# Minibinder mutations against a Slackia protein

The target is the Slackia protein annotated as nitrous oxide-stimulated promoter, or possibly one domain of it. Its site is mostly helical and mixes hydrophobic side chains with arginines.

Target sequence: MVDHEKRSENSVDKTVERTYERLGKRIRDRFSDKAVARDIVTLGGMTEIYCADHHDPSERVPFESEATKAGVYPTRKIPSLCPSCAAHLRYGETRRALCRREPRPSCKTCANHCYEPEEAAWQRMAMAYAGPRALFRGHAIEAVRHLIQTRLR

Starting minibinder, 63 residues: SEFEEFLRLKDRAPQSEENMDDLIDFIQAVQRRGDTEMLRRMGREFTASPAIAQFFARLFFWM

Structure prediction before any mutation:
């Protein structure tokens, strides 16, 4: 629901702010890891596909985050997002940075609870929408293939 | 026909990584030759599939 997404935006950004206050050094240190950076850029592209199809173009602006400031995104891959989708992407960036890829437990079985339940639900919905469409839009197909291959091996 | 082959690959793709790789290879070949009509037709079928949507919903749990 639209109202639910707007409330999630405000709460999500506060959670991101608190996460950076507590763990900012660890998060920023992970931005130089190539696998982390690649997954973040992929998440950004999928978030942009969802946002572009559901939200007003007049609300979508170039995305800004600690990751964009650190140069994680090539300039041409910085997504344009509404405020709500931008908040969700900032949240996902922190969780991917904090998650250790090697060894990688399944997020479903991970005791660390990387995503709060409402954010996990949002990501499942957004990925279910954007993932299939990414294979047919732009030059995202190899990024999606690599994500699938690394997560299933 | 080529579209019938796509439908077969689509139905098999959620079953394994190899099957999904085969489908992605097929889509990529169509993209490289610029067949925009085939891409549009495939996209409609692919995005309408509940099994494919569930596959990508679960992908988030694997990141």
């Amino acid at each position: 629901m639209v109202d639910h997404e707007k409330r999630s935006e405000n709460s999500v950004d506060k959670t991101v702010e608190r996460t950076y206050e507590r763990l900012g050094k660890r998060i920023r240190d992970r931005f130089s890891d190539k696998a982390v950076a690649r997954d973040i850029v992929t998440l950004g592209g999928m978030t942009e596909i969802y946002c572009a199809d559901h939200h007003d173009p007049s609300e979508r602006v170039p995305f800004e985050s600690e990751a964009t400031k650190a140069g994680v995104y090539p300039t041409r891959k910085i997504p344009s997002l509404c405020p709500s989708c931008a908040a969700h992407l900032r949240y996902g960036e922190t969780r991917r940075a904090l998650c250790r890829r090697e060894p990688r437990p399944s997020c479903k079985t991970c005791a660390n609870h990387c995503y709060e339940p409402e954010e996990a639900a949002w990501q499942r919905m957004a990925m279910a929408y954007a993932g299939p469409r990414a294979l047919f839009r732009g030059h995202a197909i190899e990024a999606v293939r690599h994500l699938i291959q690394t997560r299933l091996r | 026909s080529e579209f019938e082959e796509f439908l077969r690959l689509k139905d098999r793709a959620p079953q394994s990584e190899e099957n999904m790789d085969d489908l992605i290879d097929f889509i990529q070949a169509v993209q490289r030759r610029g067949d925009t009509e085939m891409l549009r037709r495939m996209g409609r079928e692919f995005t309408a599939s509940p099994a494919i949507a569930q596959f990508f919903a679960r992908l988030f749990f694997w990141m």

All structures and binding changes here are computed predictions, not experimental observations. Every mutation is in the binder. Each mutant is compared with the baseline, the best design so far, and replaces it only by ranking higher.

## Isoleucine 52 to valine

Q: True or false: with valine at 52, the binder binds less well than the baseline.

A: False; it is predicted to bind about as well. Both side chains rest against target Pro132 from helix 4, so isoleucine's extra carbon seems dispensable.

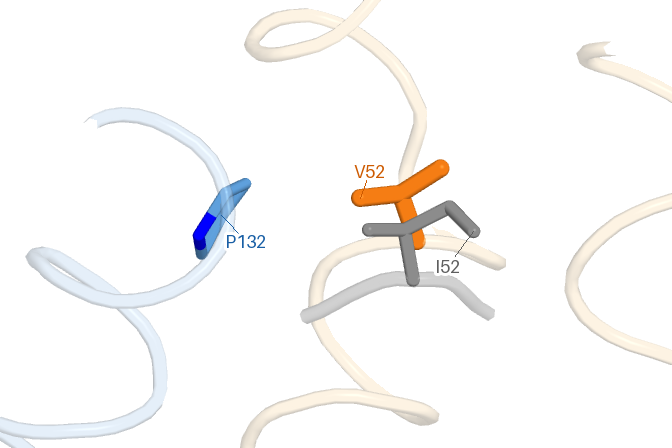
Isoleucine 52 to valine beside target Pro132, with the old side chain gray, the new one orange and target residues blue. Here and below, any dashes link polar atoms that lie close in one sampled model; the text follows the consensus of the predictions, so the two can differ.

## Methionine 63 to aspartate

Q: Is aspartate at the binder's C-terminus worth it?

A: Not for binding; little change is expected. Methionine touches target Asp39 and Leu147, whereas aspartate only grazes target Arg124. Binder Phe61 gains contact with target Tyr115, perhaps compensating.

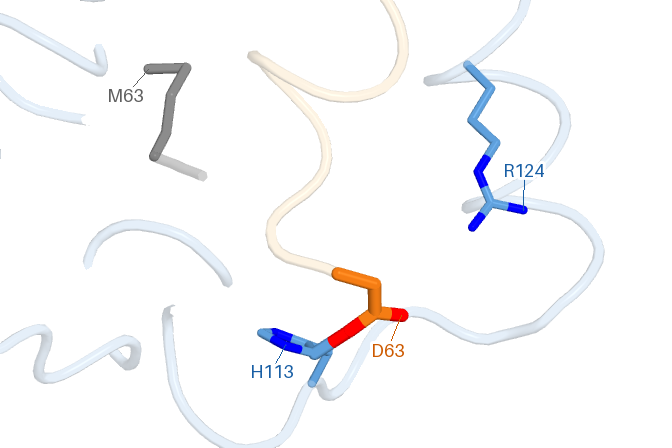
Methionine 63 to aspartate near target His113 and Arg124, with the old binder overlaid on the new pose.

## Isoleucine 24 to glutamate

Q: Is this mutant expected to keep, gain or lose binding?

A: It is expected to lose a great deal. Isoleucine in helix 2 nestles against target Leu135, Ile141 and Arg145. The mutant cannot be placed reliably, plausibly because burying a charge there is costly.

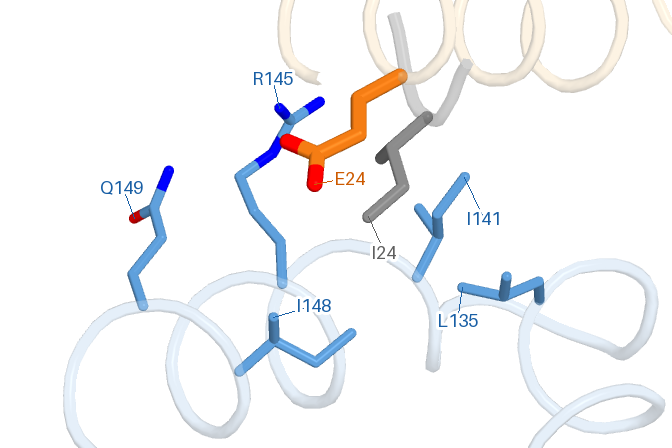
Isoleucine 24 to glutamate, overlaid on the baseline pose, near target Leu135, Ile141 and Arg145.

## Glutamate 17 to glutamine

Q: True or false: neutralizing this helix 2 residue weakens binding.

A: False; predicted binding holds steady. Glutamine lies against target Gln149 and Leu152 as glutamate does, suggesting the charge matters little.

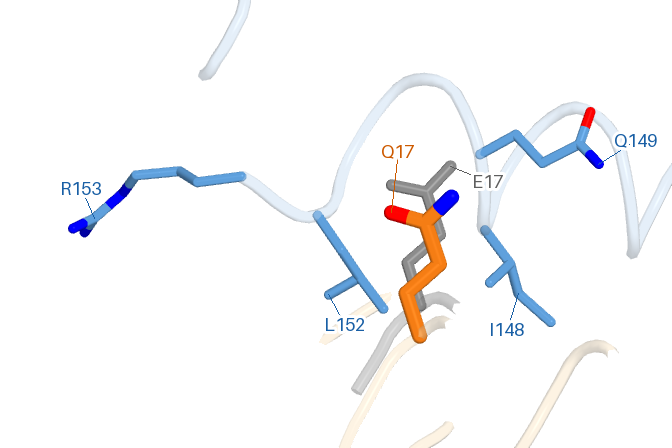
Glutamate 17 to glutamine beside target Gln149 and Leu152.

## Isoleucine 24 to tryptophan

Q: Is tryptophan at 24 worthwhile?

A: Probably not; binding is predicted to fall sharply. No dependable pose emerges, but the ring may overfill isoleucine's space among target Leu135, Ile141 and Arg145. Taken with glutamate, this suggests both size and polarity matter.

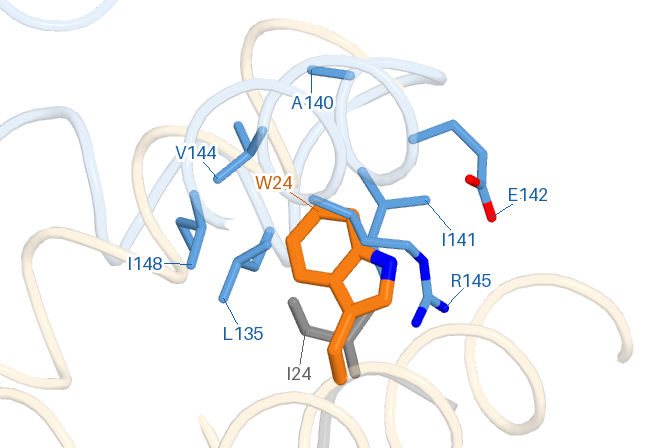
Isoleucine 24 to tryptophan, overlaid on the baseline pose, near target Leu135, Ile141 and Arg145.

## Tryptophan 62 to arginine

Q: Should arginine at the end of helix 4 keep, gain or lose binding?

A: A gain is predicted, and this mutant becomes the baseline. Tryptophan leans on target Arg151, while arginine only brushes target Arg104, Ser106, Arg151 and Leu152. Those faint contacts do not explain the gain, though a new hydrogen bond from binder Met63's backbone to target Arg104 may contribute.

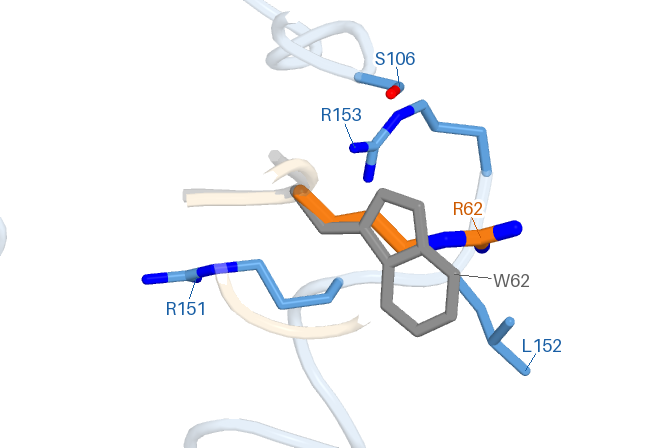
Tryptophan 62 to arginine near target Ser106, Arg151 and Leu152.

## Threonine 47 to aspartate

Q: True or false: this mutant binds less well than the baseline.

A: True; predicted binding is far weaker. Threonine in helix 3 sits against target Pro132 and Arg133. Aspartate yields no trustworthy pose despite the nearby arginine, so close packing may matter more here than opposite charge.

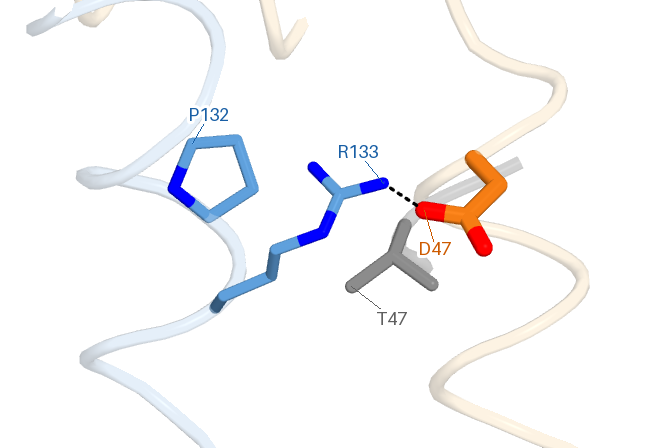
Threonine 47 to aspartate with target Pro132 and Arg133.

## Phenylalanine 61 to aspartate

Q: Is trading this helix 4 ring for an acid worth it?

A: Probably, yes; a gain is predicted, and Asp61 joins the baseline. Phenylalanine contacts target Cys107, Ala120 and Arg124, with a backbone hydrogen bond to the cysteine. Aspartate keeps only Arg124 but forms a salt bridge with it, which likely outweighs the losses. Binder Ile27 and Arg62 also settle against target Leu135 and Ser106, respectively.

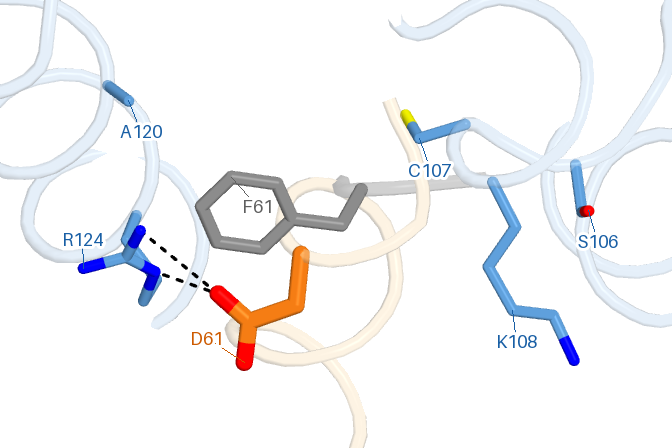
Phenylalanine 61 to aspartate near target Cys107, Ala120 and Arg124.

## Phenylalanine 56 to arginine

Q: Does arginine at 56 keep, gain or lose binding?

A: A large loss is predicted. The helix 4 ring covers target Met127, Gly131, Pro132 and Val144. The mutant has no reliable pose, presumably because this nonpolar patch cannot accommodate a charge.

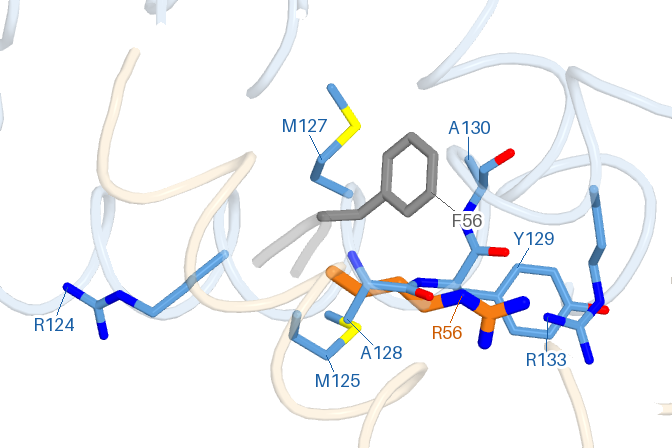
Phenylalanine 56 to arginine, overlaid on the baseline pose, near target Arg124, Met127 and Ala128.

## Methionine 42 to tyrosine

Q: True or false: tyrosine at this helix 3 position costs binding.

A: False; modelled binding is about the same. Either side chain meets target Phe136. A new hydrogen bond from binder Arg62 to target Arg151's backbone brings no evident benefit.

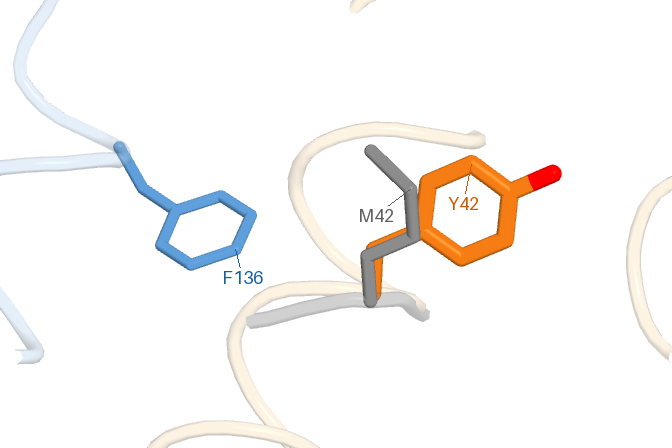
Methionine 42 to tyrosine beside target Phe136.

## Phenylalanine 56 to asparagine

Q: Would asparagine at 56 pay off?

A: Probably not; a steep fall in binding is predicted. The pose is uncertain, but a short polar amide seems unable to replace the ring against target Met127, Gly131, Pro132 and Val144, even without a charge.

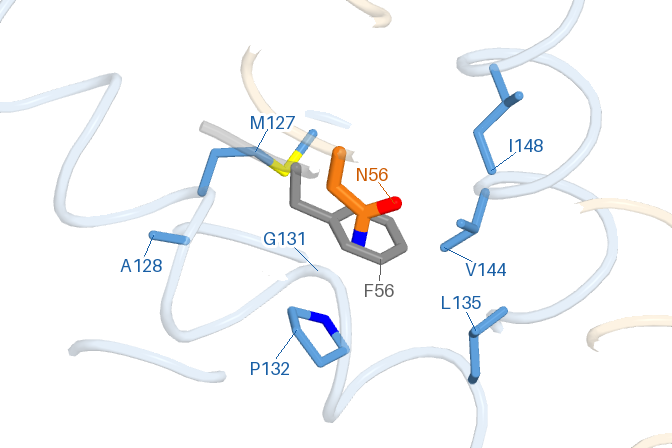
Phenylalanine 56 to asparagine, overlaid on the baseline pose, near target Met127, Pro132 and Val144.

## Phenylalanine 56 to tyrosine

Q: Is binding kept, gained or lost when this ring carries a hydroxyl?

A: A loss is predicted, milder than with arginine or asparagine. Tyrosine touches the same target residues as phenylalanine, so contacts alone do not explain it. All three replacements fit a patch that disfavors polar groups.

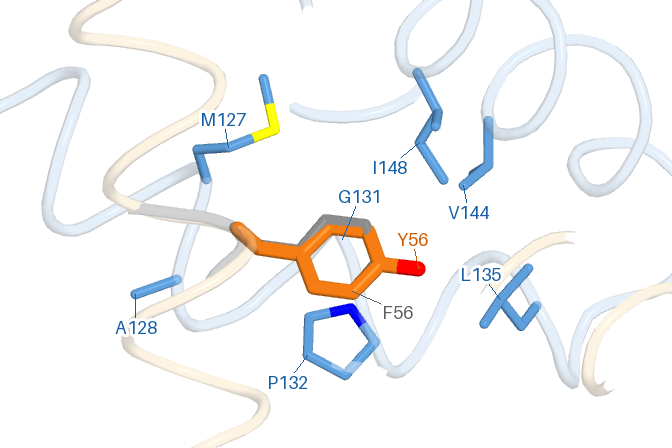
Phenylalanine 56 to tyrosine among target Met127, Gly131, Pro132 and Val144.

## Aspartate 21 to leucine

Q: True or false: leucine at this helix 2 position weakens binding.

A: False; predicted binding improves, and Leu21 is carried forward. Aspartate's salt bridge with target Arg145 gives way to packing against target Arg145, Ile148 and Gln149, while binder Leu59 reaches target Arg151. Nonpolar coverage appears more valuable here than the charge pair.

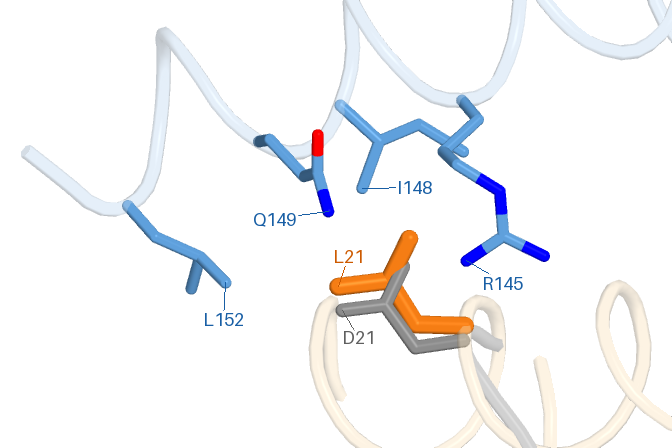
Aspartate 21 to leucine beside target Arg145, Ile148 and Gln149.

## Alanine 57 to glutamate

Q: Is glutamate at this helix 4 position worth having?

A: Probably not; binding is predicted to fall. Alanine fits against target Arg124, which glutamate hardly reaches. Contacts shift elsewhere: despite some additions, binder Ala53, Phe56 and Phe60 lose target Ala128, Met127 and Tyr115, respectively. The longer side chain may unseat the helix.

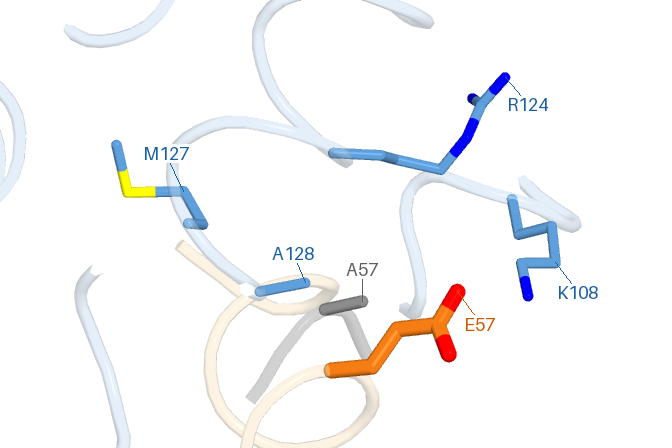
Alanine 57 to glutamate near target Arg124, Met127 and Ala128.

## Isoleucine 52 to methionine

Q: Should methionine at 52 keep, gain or lose binding?

A: It is predicted to lose heavily. Contact with target Pro132 becomes marginal, although binder Phe56 picks up target Leu135. Since valine is tolerated, the position may need a compact, beta-branched side chain.

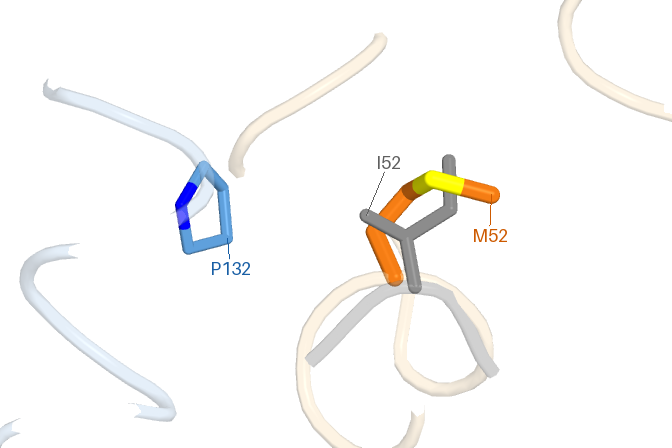
Isoleucine 52 to methionine beside target Pro132.

## Phenylalanine 46 to tyrosine

Q: True or false: this helix 3 mutant falls short of the baseline.

A: True; it is predicted to bind less well. Both rings contact target Pro132, Leu135 and Phe136, but binder Thr47 loses its hold on that proline. The added hydroxyl may crowd the area.

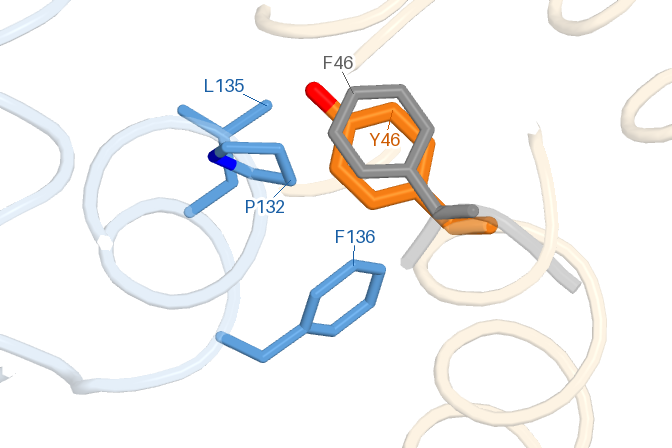
Phenylalanine 46 to tyrosine beside target Pro132, Leu135 and Phe136.

## Phenylalanine 46 to valine

Q: Is valine at the same position worth it?

A: Probably, yes; stronger binding is predicted, and Val46 enters the baseline. Valine keeps target Pro132 and Phe136 but releases Leu135, which binder Phe56 now touches. Binder Glu18 also meets target Leu152. Alongside tyrosine, this suggests less bulk lets the helices seat better.

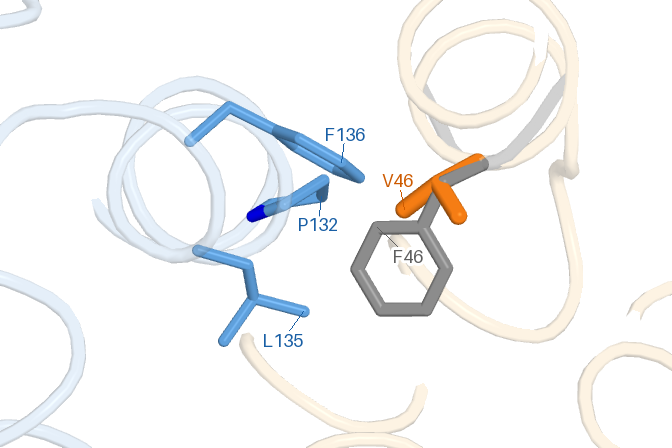
Phenylalanine 46 to valine beside target Pro132, Leu135 and Phe136.

## Phenylalanine 60 to isoleucine

Q: Does this helix 4 mutant keep, gain or lose binding?

A: It is expected to keep it. The ring spans target Tyr115, Ala120, Gln123, Arg124 and Met127; isoleucine retains only Gln123 and Arg124. A new hydrogen bond from binder Arg62's backbone to target Arg104 may offset the lost packing.

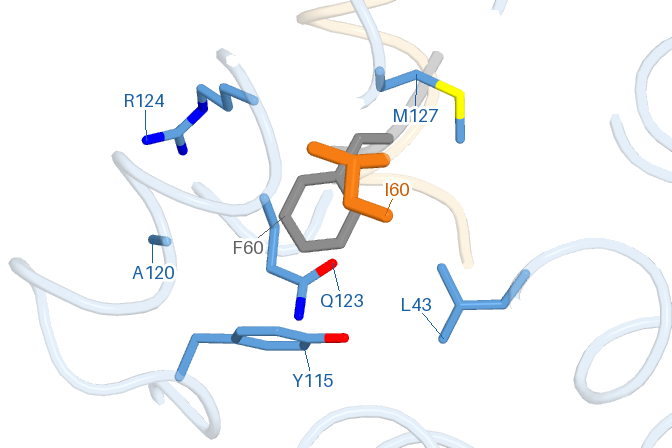
Phenylalanine 60 to isoleucine near target Tyr115, Gln123 and Arg124.

## Glutamate 18 to valine

Q: True or false: valine at this helix 2 position reduces binding.

A: False; computed binding is about level. Glutamate rests on target Leu152 and valine scarcely does, so that contact seems to contribute little.

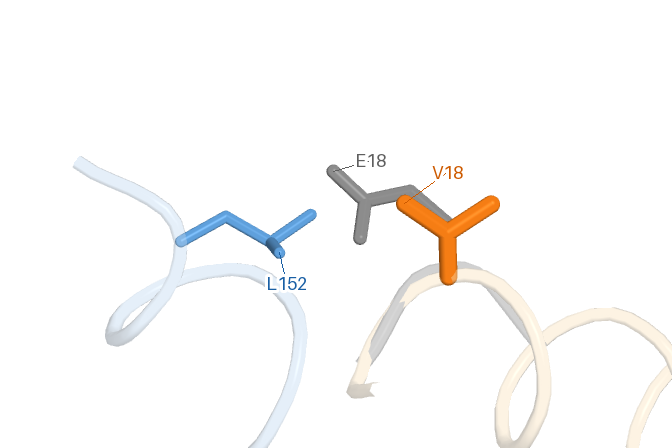
Glutamate 18 to valine beside target Leu152.

## The resulting design

The best design combines tryptophan 62 to arginine, phenylalanine 61 to aspartate, aspartate 21 to leucine and phenylalanine 46 to valine. It is predicted to bind far better than the start, with a confidently modelled interface.

Final sequence: SEFEEFLRLKDRAPQSEENMLDLIDFIQAVQRRGDTEMLRRMGREVTASPAIAQFFARLFDRM

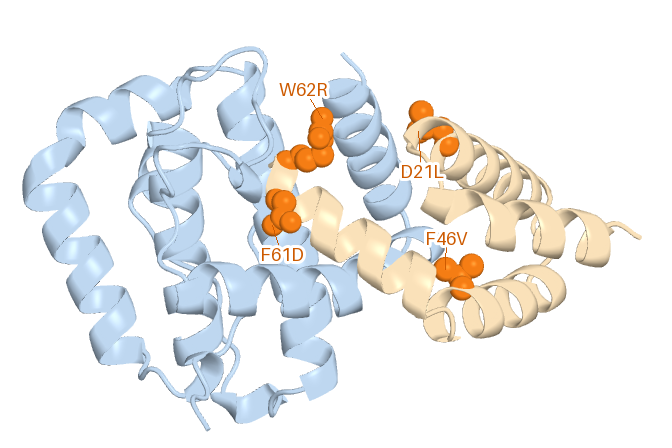
The final complex, with the target pale blue, the binder pale orange and the mutated side chains as orange spheres.

## What this target wants

The predictions favor a closely fitted hydrophobic center. Binder Ile24 supplies a medium aliphatic side chain against target Leu135 and Ile141, and binder Phe56 a nonpolar ring over target Gly131 and Pro132. Compact, branched residues at binder positions 46, 47 and 52 surround that proline.

Farther out, they favor binder Leu21 against target Ile148, with binder Asp25 and Asp61 forming salt bridges to target Arg145 and Arg124, respectively. Arginine is preferred to tryptophan at binder position 62, while positions 17, 18, 42, 60 and 63 each tolerate the replacement tried.

On the binder, the predictions argue against charge or great bulk at 24, polar groups at 56, methionine at 52, tyrosine at 46, and acids at 47 or 57, even with a target arginine close by.